Researcher: The target is a tetratricopeptide repeat protein: MGKNREFYDKRDHSKAIAKYYDLLDRYNGTNAKSIKNQLTRLIRKDPYFLDSYLLLYEVLRDEEAFEEAEKVLDEAYKKALEMITDKNGKWPNVLEWGWLENRHIIRTILNKAISLWESNQIDDALNLFRNLLRTNPNDNIGARYYILAITMKISLSEFEKRFDRGGFYDNELPQWFEKNYKKFPDEFGWWEKAIKYE

The starting binder is a nanobody: QVQLQESGGGLVQPGGSLRLSCAASGFTFSAYDMYWVRQAPEKGLEWVSTINPNGSVVYYKDSVKGRFTVSRDNAKNTLYLQMNSLKPEDAAQYYCATETFFLLVNKIYRGQGTQVTVSS

Predicted structure:
Amino acid sequence: MGKNREFYDKRDHSKAIAKYYDLLDRYNGTNAKSIKNQLTRLIRKDPYFLDSYLLLYEVLRDEEAFEEAEKVLDEAYKKALEMITDKNGKWPNVLEWGWLENRHIIRTILNKAISLWESNQIDDALNLFRNLLRTNPNDNIGARYYILAITMKISLSEFEKRFDRGGFYDNELPQWFEKNYKKFPDEFGWWEKAIKYE
Amino acid sequence: QVQLQESGGGLVQPGGSLRLSCAASGFTFSAYDMYWVRQAPEKGLEWVSTINPNGSVVYYKDSVKGRFTVSRDNAKNTLYLQMNSLKPEDAAQYYCATETFFLLVNKIYRGQGTQVTVSS
């Protein structure tokens, strides 16, 4: 029987979560300075609640402060790896989206992977997407779509142009995936077996 | 646009039961995880339960496991939380929520909530 290390974030973030949702609801682009100041205080109070960094990252990108935004994302990403990897830097076998406590960490890694893809660091991006898919084959976050796009040499810009529907997707994206993923059995063969269950 | 409307809250005695509902519209309900969170006056926001799109995988916070049951009816676009053996600690504003994202866009949607009060 296999030995599976599952990650579950046991930290209590309940106060940070409440403040984060308040800030998320109130942010509108005209209050960016106030939101950033409050997020900075929230990060100091709970440095291992990573959604605070991701909202700050979003605000900074909206302001086109891309260098500062990347530094914030990098800090969050390093903390995400610190939390999930063992003393040898190995990922857990299972990092499930279904545990709400894990989601801020998974979102951080996903955002880092997309940032790497955007900056043409394709191999590093692909490595992160593969790890996200491997640790959660149900793939609630859609990592398989990004792996397929990269494998087919589709740029992030082309992918967004084709599939983005204002921050969500419609049935065209899953249909495109179903049509194409079997062309790459070395990439998806294990995943296809994993989702069918024996 | 995405709308979530909770109902079914109220006042119950300890050991009582309530069934919360969440009516969803403005998105393809069957394609998204749904979850319940709660907030008590002197506590932060606490995740309660999660259910995957087809309802086959559910997760519970340890303090509610065995007492609460999450379910969904995708034909009615409705999320449910059956709460049994209620304790004073369960008193909170309960929200249903979902997350949508595509690439760098991550949107969290929640309703206005419904109040659960547990008093002896």
């Amino acid at each position: 029987m296999g030995k599976n290390r599952e990650f579950y974030d046991k930290r209590d973030h309940s106060k940070a979560i409440a403040k984060y949702y308040d800030l998320l609801d109130r942010y509108n682009g005209t209050n960016a300075k106030s939101i950033k100041n409050q997020l900075t205080r929230l990060i100091r109070k709970d440095p291992y609640f990573l959604d605070s960094y991701l909202l700050l990252y979003e605000v900074l990108r909206d302001e086109e402060a891309f260098e500062e935004a990347e530094k914030v994302l990098d800090e969050a990403y390093k903390k995400a790896l610190e939390m999930i990897t063992d003393k040898n830097g190995k990922w857990p076998n299972v990092l499930e989206w279904g545990w709400l406590e894990n989601r801020h960490i998974i979102r951080t890694i996903l955002n880092k992977a997309i940032s790497l893809w955007e900056s043409n660091q394709i191999d590093d991006a692909l490595n992160l997407f593969r790890n996200l898919l491997r640790t959660n084959p149900n793939d609630n976050i859609g990592a398989r779509y990004y792996i397929l796009a990269i494998t087919m040499k589709i740029s992030l810009s082309e992918f967004e142009k084709r599939f983005d529907r204002g921050g969500f997707y419609d049935n065209e994206l899953p249909q495109w995936f179903e049509k194409n993923y079997k062309k790459f059995p070395d990439e998806f063969g294990w995943w296809e077996k994993a989702i069918k269950y024996e | 646009q995405v709308q979530l409307q909770e109902s079914g809250g109220g006042l119950v005695q300890p050991g009582g039961s309530l069934r919360l509902s969440c009516a969803a519209s403005g998105f393809t309900f069957s394609a998204y995880d749904m979850y319940w969170v709660r907030q008590a006056p002197e506590k932060g926001l606490e995740w309660v339960s999660t259910i995957n799109p087809n309802g086959s995988v559910v997760y519970y916070k340890d303090s509610v496991k065995g007492r609460f049951t999450v379910s969904r009816d995708n034909a009615k676009n409705t999320l449910y939380l059956q709460m049994n053996s209620l304790k004073p600690e369960d008193a909170a504003q309960y929200y249903c929520a979902t997350e949508t994202f595509f690439l760098l866009v991550n949107k969290i949607y929640r309703g206005q909530g419904t109040q659960v009060t547990v008093s002896s």

How does it sit on the target?

Modeller: Numbering each chain sequentially, rather than by an antibody scheme, the binder's CDR3 loop places Phe101, Phe102 and Leu103 against a largely hydrophobic surface. Binder Asp33 and Glu99 form salt bridges with target arginines, CDR2 meets the target loop from Glu96 to Trp99, and framework residues rest on the helix carrying target Tyr21. All structures and outcomes here are computed rather than measured, with each effect drawn from comparing predicted interfaces.

Researcher: With that as the baseline, could T50Q/F102L boost affinity?

Modeller: No, it is predicted to reduce binding greatly. In the baseline, CDR2 Thr50 hydrogen-bonds to the backbone of target Gly98, while binder Phe102 nestles among target residues including Phe159, Phe163, Phe168 and Tyr169. The variant cannot be placed reliably. Glutamine may be too long, or leucine too small, but this step cannot separate them.

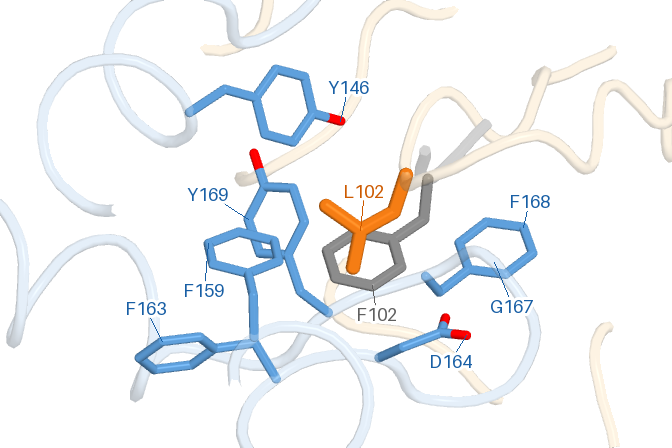
F102L near target Phe159, Phe163, Phe168 and Tyr169, with the old side chain gray, the new one orange and target residues blue. Here and below, any dashes link polar atoms that lie close in one sampled model; the discussion ignores those that don't recur across predictions.

Researcher: Should V57R be considered a gain-of-binding variant?

Modeller: Yes, a gain is predicted, and it becomes the baseline. Val57 in CDR2 has no consistent partner, whereas the longer, positive arginine forms a salt bridge with target Glu96. Binder Lys61 also pairs with target Glu101, although binder Asp33 and Leu45 lose some contacts. Better charge matching probably outweighs those losses.

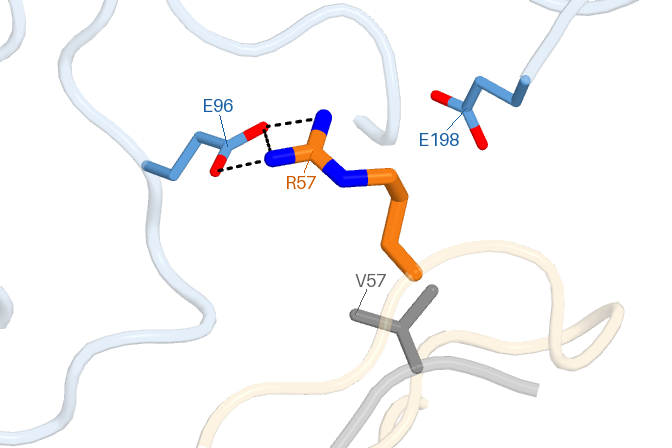
V57R with target Glu96 and Glu198.

Researcher: Is N54D expected to keep, gain or lose binding?

Modeller: It is expected to keep it, and the baseline stays. Asn54 in CDR2 only grazes target Glu198, and aspartate finds no lasting partner. Some framework packing appears elsewhere, without evident benefit.

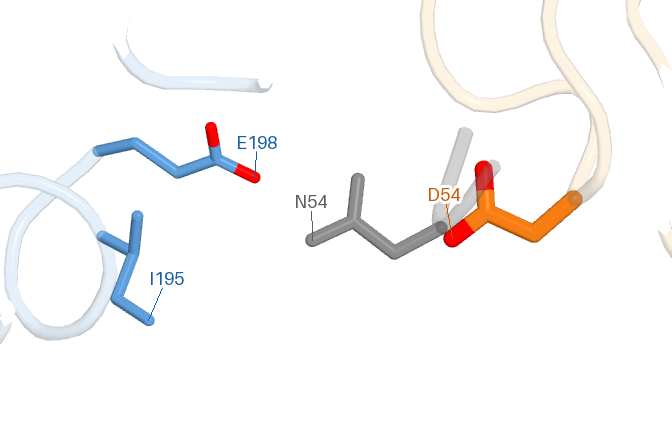
N54D with target Ile195 and Glu198.

Researcher: Does Y32R/Y109P still hold onto the target as well as before?

Modeller: No, it is predicted to hold on far less well. Tyr32 in CDR1 and Tyr109 in CDR3 both lie against target Phe168, and without them no dependable binding arrangement emerges. Lost aromatic packing could explain this, as could proline distorting the loop. Neither change is kept.

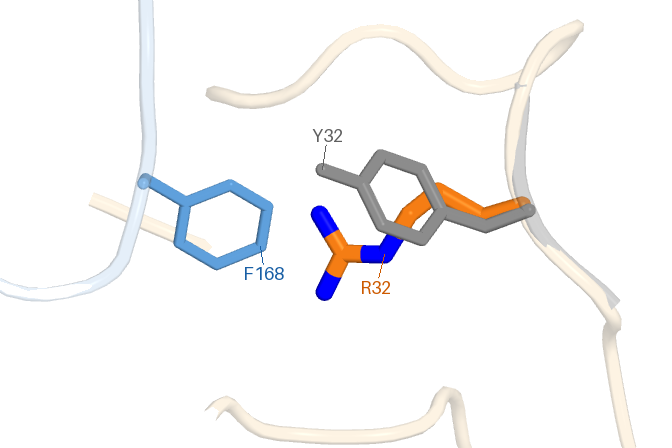
Y32R beside target Phe168, with the variant laid onto the earlier design's pose.

Researcher: Does E99L sacrifice binding strength?

Modeller: Yes, predicted strength falls steeply. Binder Glu99 rests on target Trp97 and forms salt bridges with target Arg103 and Arg107. Leucine cannot pair with those charges, and the binder shifts so that it meets target Tyr21 instead. The acid seems to help set the binder's orientation, and it stays.

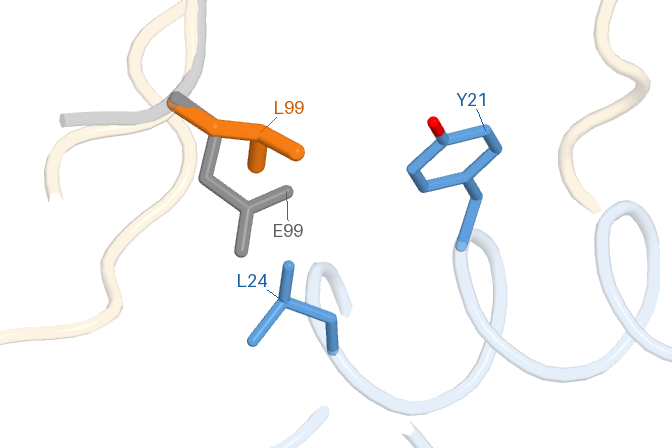
E99L with target Tyr21 and Leu24, the old binder laid onto the new pose.

Researcher: What about N52L? Is it worth it?

Modeller: Not for binding, which is expected to stay about level. Asn52 in CDR2 brushes target Asn138 and Glu198, while leucine settles against that Asn138. A hydrophobic contact with a polar neighbour apparently adds little, so the baseline stands.

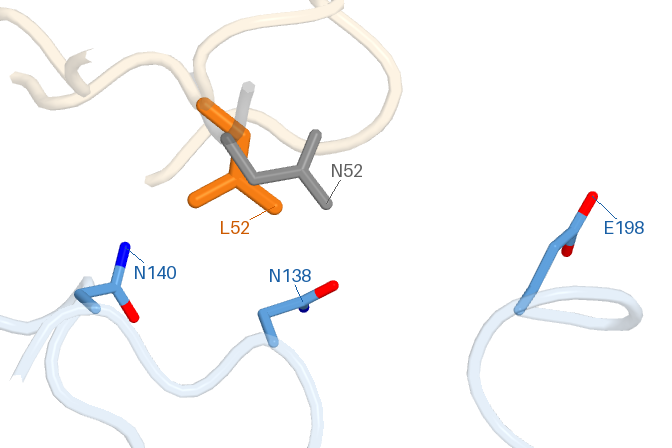
N52L with target Asn138, Asn140 and Glu198.

Researcher: Could L104G boost affinity?

Modeller: Yes, it is predicted to, and it joins V57R in the baseline. Leu104 in CDR3 touches target Asn111 and Ile114. Glycine gives up that packing but hydrogen-bonds to Asn111 through its backbone. Binder Asn106 now meets target Arg107, while binder Leu103 leaves target Ile114. Glycine's small size and flexibility may let the loop fit this helix better.

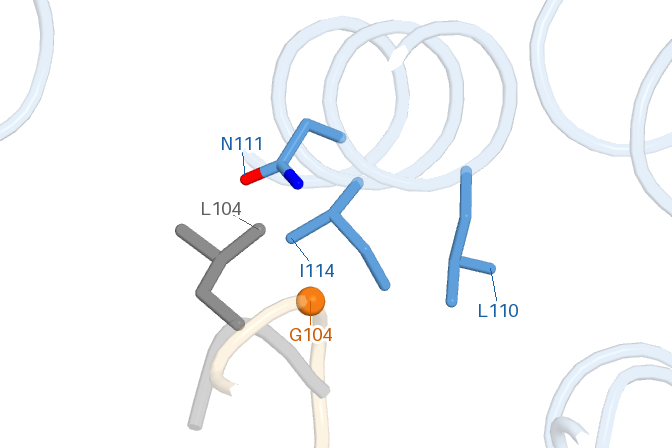
L104G with target Leu110, Asn111 and Ile114.

Researcher: Should A31K/F101L count as a gain-of-binding variant?

Modeller: Yes, modelled binding improves, and both changes enter the baseline. Ala31 in CDR1 has no regular contact, but lysine hydrogen-bonds to the backbone of target Asp170. Binder Thr28 also gains hydrogen bonds and packing there. In CDR3, Leu101 retains phenylalanine's target partners: Trp97, Arg107, Leu110 and Ile141. The added CDR1 contacts are a plausible explanation, but this step isolates neither change.

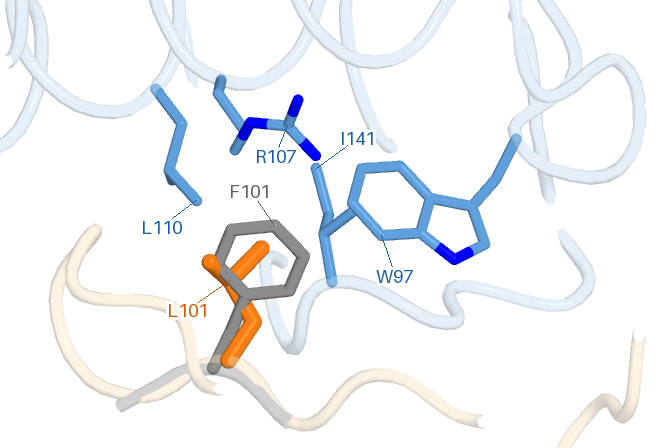
F101L with target Trp97, Arg107, Leu110 and Ile141.

Researcher: Would Y59H keep, gain or lose binding?

Modeller: It is expected to lose a great deal, so Tyr59 stays. This CDR2 tyrosine hydrogen-bonds to target Glu96 and lies against Glu96, Gly98 and Trp99. Histidine preserves all but the Glu96 packing, while binder Thr28 loses target Asp170. The smaller ring may support the interface less well, though the local contacts hardly explain so large a drop.

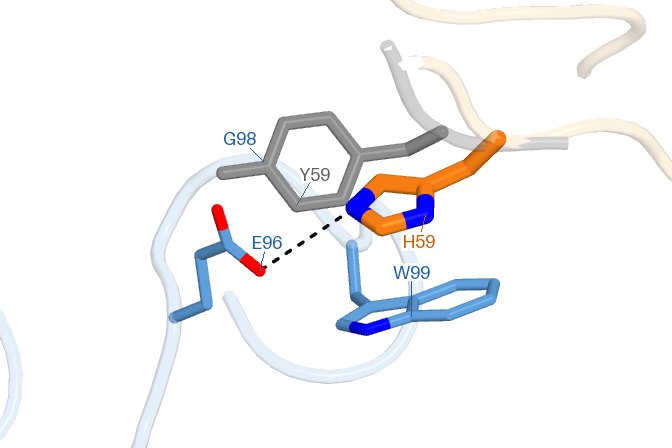
Y59H with target Glu96, Gly98 and Trp99.

Researcher: Does F27V/T50H hold on as well as the baseline?

Modeller: No, its predicted hold is far weaker. Phe27 in CDR1 touches target Phe168, a contact the shorter valine fails to maintain. Binder His50 merely skims its neighbours and lacks threonine's hydrogen bond to target Gly98. Binder Thr28 again loses target Asp170. Either change could contribute, and neither is kept.

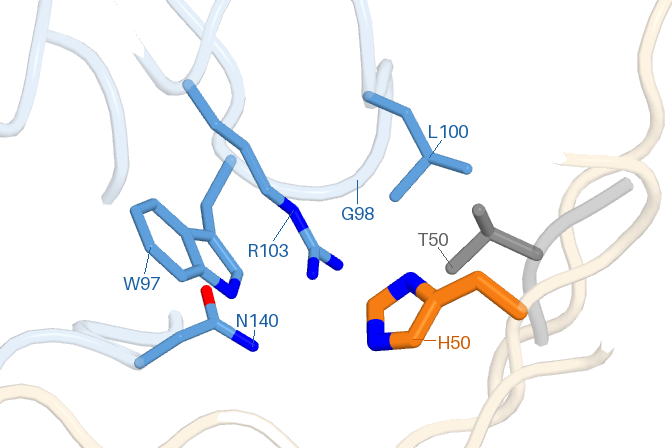
T50H with target Trp97, Gly98, Leu100, Arg103 and Asn140.

Researcher: Does I108L sacrifice binding strength?

Modeller: Yes, a large loss is predicted, so Ile108 stays. In CDR3 it leans on target Tyr21, whereas leucine makes no stable contact. The binder shifts, and its Thr28 lets go of target Asp170. These side chains are equal in size, which suggests that the position of the branch matters.

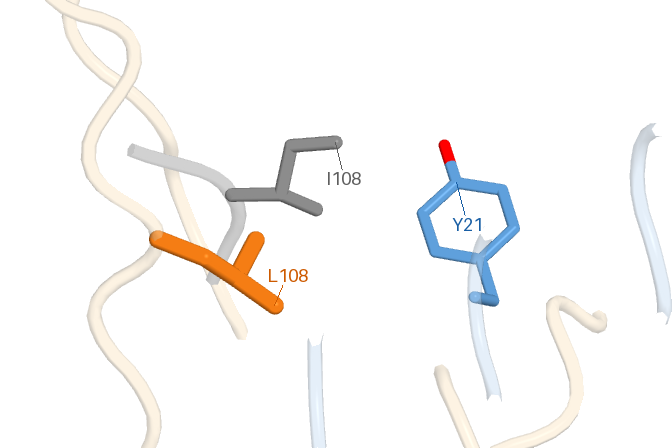
I108L with target Tyr21.

Researcher: Is T50H on its own worth it?

Modeller: Probably not; binding is predicted to fall sharply. Histidine rests against target Leu100 in place of threonine's hydrogen bond and packing at target Gly98. This change is therefore damaging without F27V. Together with the earlier T50Q/F102L result, it suggests that a small polar side chain fits here. The baseline keeps Thr50.

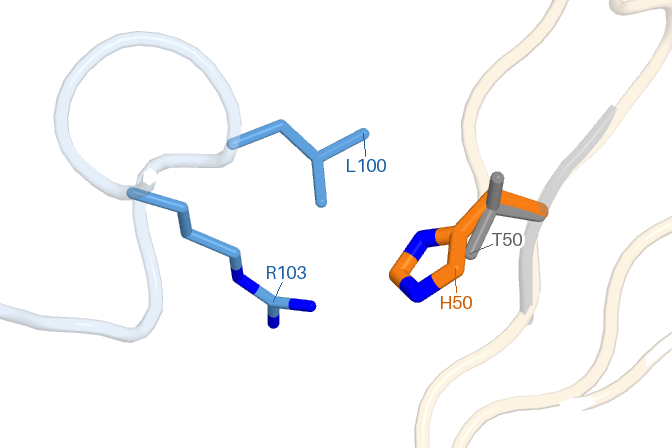
T50H with target Leu100 and Arg103, the old binder laid onto the new pose.

Researcher: Could E99Y/Y109L boost affinity?

Modeller: No, computed binding is far worse, and neither change is kept. Binder Leu109 still touches target Phe168, as tyrosine does. Binder Tyr99, however, lacks the salt bridges to target Arg103 and Arg107, and lies against target Tyr21 and Leu24 in a shifted pose. The resemblance to E99L points to the lost charge, though Y109L may contribute.

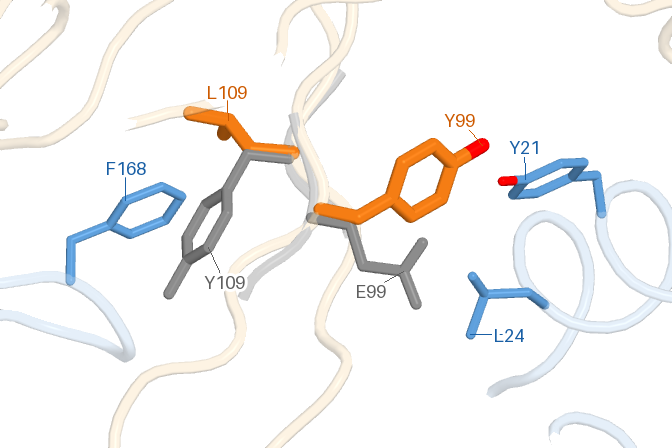
E99Y/Y109L with target Tyr21, Leu24 and Phe168, the old binder laid onto the new pose.

Researcher: Should L101R be considered a gain-of-binding variant?

Modeller: No, it is predicted to lose binding, so leucine stays. Arginine still touches target Leu110 and Ile141, but loses target Trp97 and brings a positive charge close to target Arg107. Repulsion within a largely hydrophobic site is a likely cause.

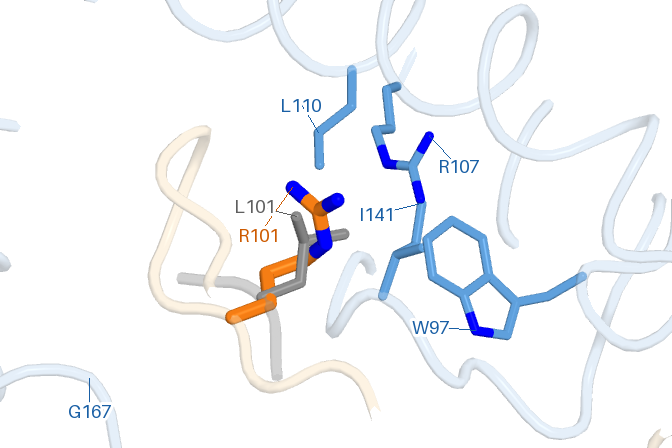
L101R with target Trp97, Arg107, Leu110 and Ile141.

Researcher: Is K107R expected to keep, gain or lose binding?

Modeller: It is expected to keep it, leaving the baseline unchanged. Binder Lys107 scarcely reaches target Gly166 and Gly167. Arginine lies against Gly166, but binder Arg57 loses a salt bridge that it makes to target Glu198 in the baseline. These differences may offset each other.

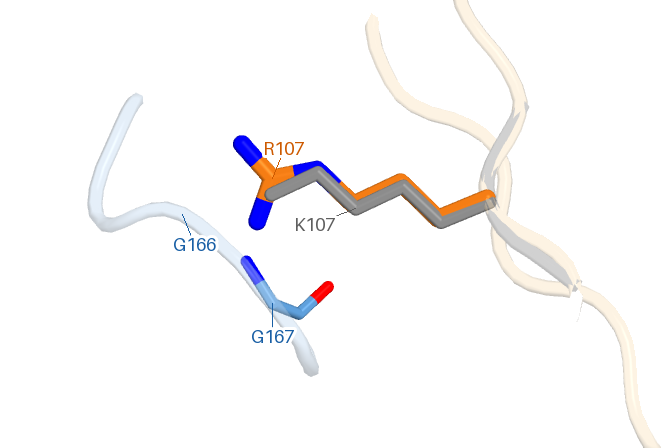
K107R with target Gly166 and Gly167.

Researcher: Which design ranks best overall?

Modeller: The A31K/V57R/F101L/L104G variant, which is predicted to bind far better than the start: QVQLQESGGGLVQPGGSLRLSCAASGFTFSKYDMYWVRQAPEKGLEWVSTINPNGSRVYYKDSVKGRFTVSRDNAKNTLYLQMNSLKPEDAAQYYCATETLFLGVNKIYRGQGTQVTVSS

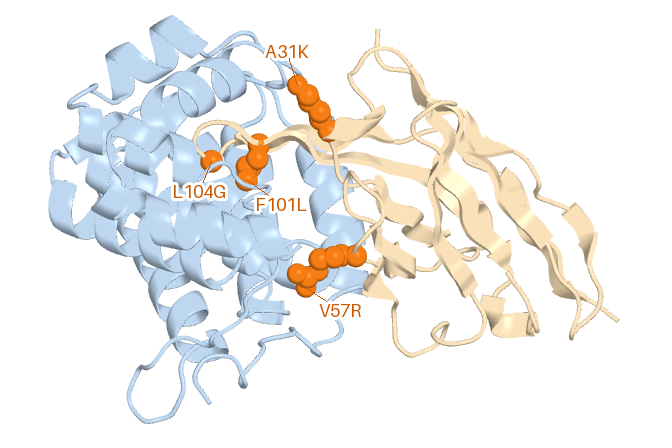
The whole final complex, with the target pale blue, the binder pale orange and the side chains that differ from the start as orange spheres.

Researcher: What does this target want from a binder?

Modeller: The predictions favor matched charges: binder Glu99 facing target Arg103 and Arg107, and binder Arg57 facing target Glu96. Along the target loop around Gly98, they favor the binder's small, hydrogen-bonding Thr50 and aromatic Tyr59.

In CDR3, they favor a hydrophobic residue at 101, glycine at 104, and isoleucine at 108 against target Tyr21. The best design also has binder Phe102 in the target's aromatic patch, binder Phe27, Tyr32 and Tyr109 around target Phe168, and binder Lys31 at target Asp170, although the evidence for those comes from paired changes.

The predictions argue against removing the binder's acid at 99, adding bulk at 50, placing a positive charge at 101, or assuming that similar side chains are interchangeable at 59 and 108. The changes tried at binder positions 52, 54 and 107 make little predicted difference.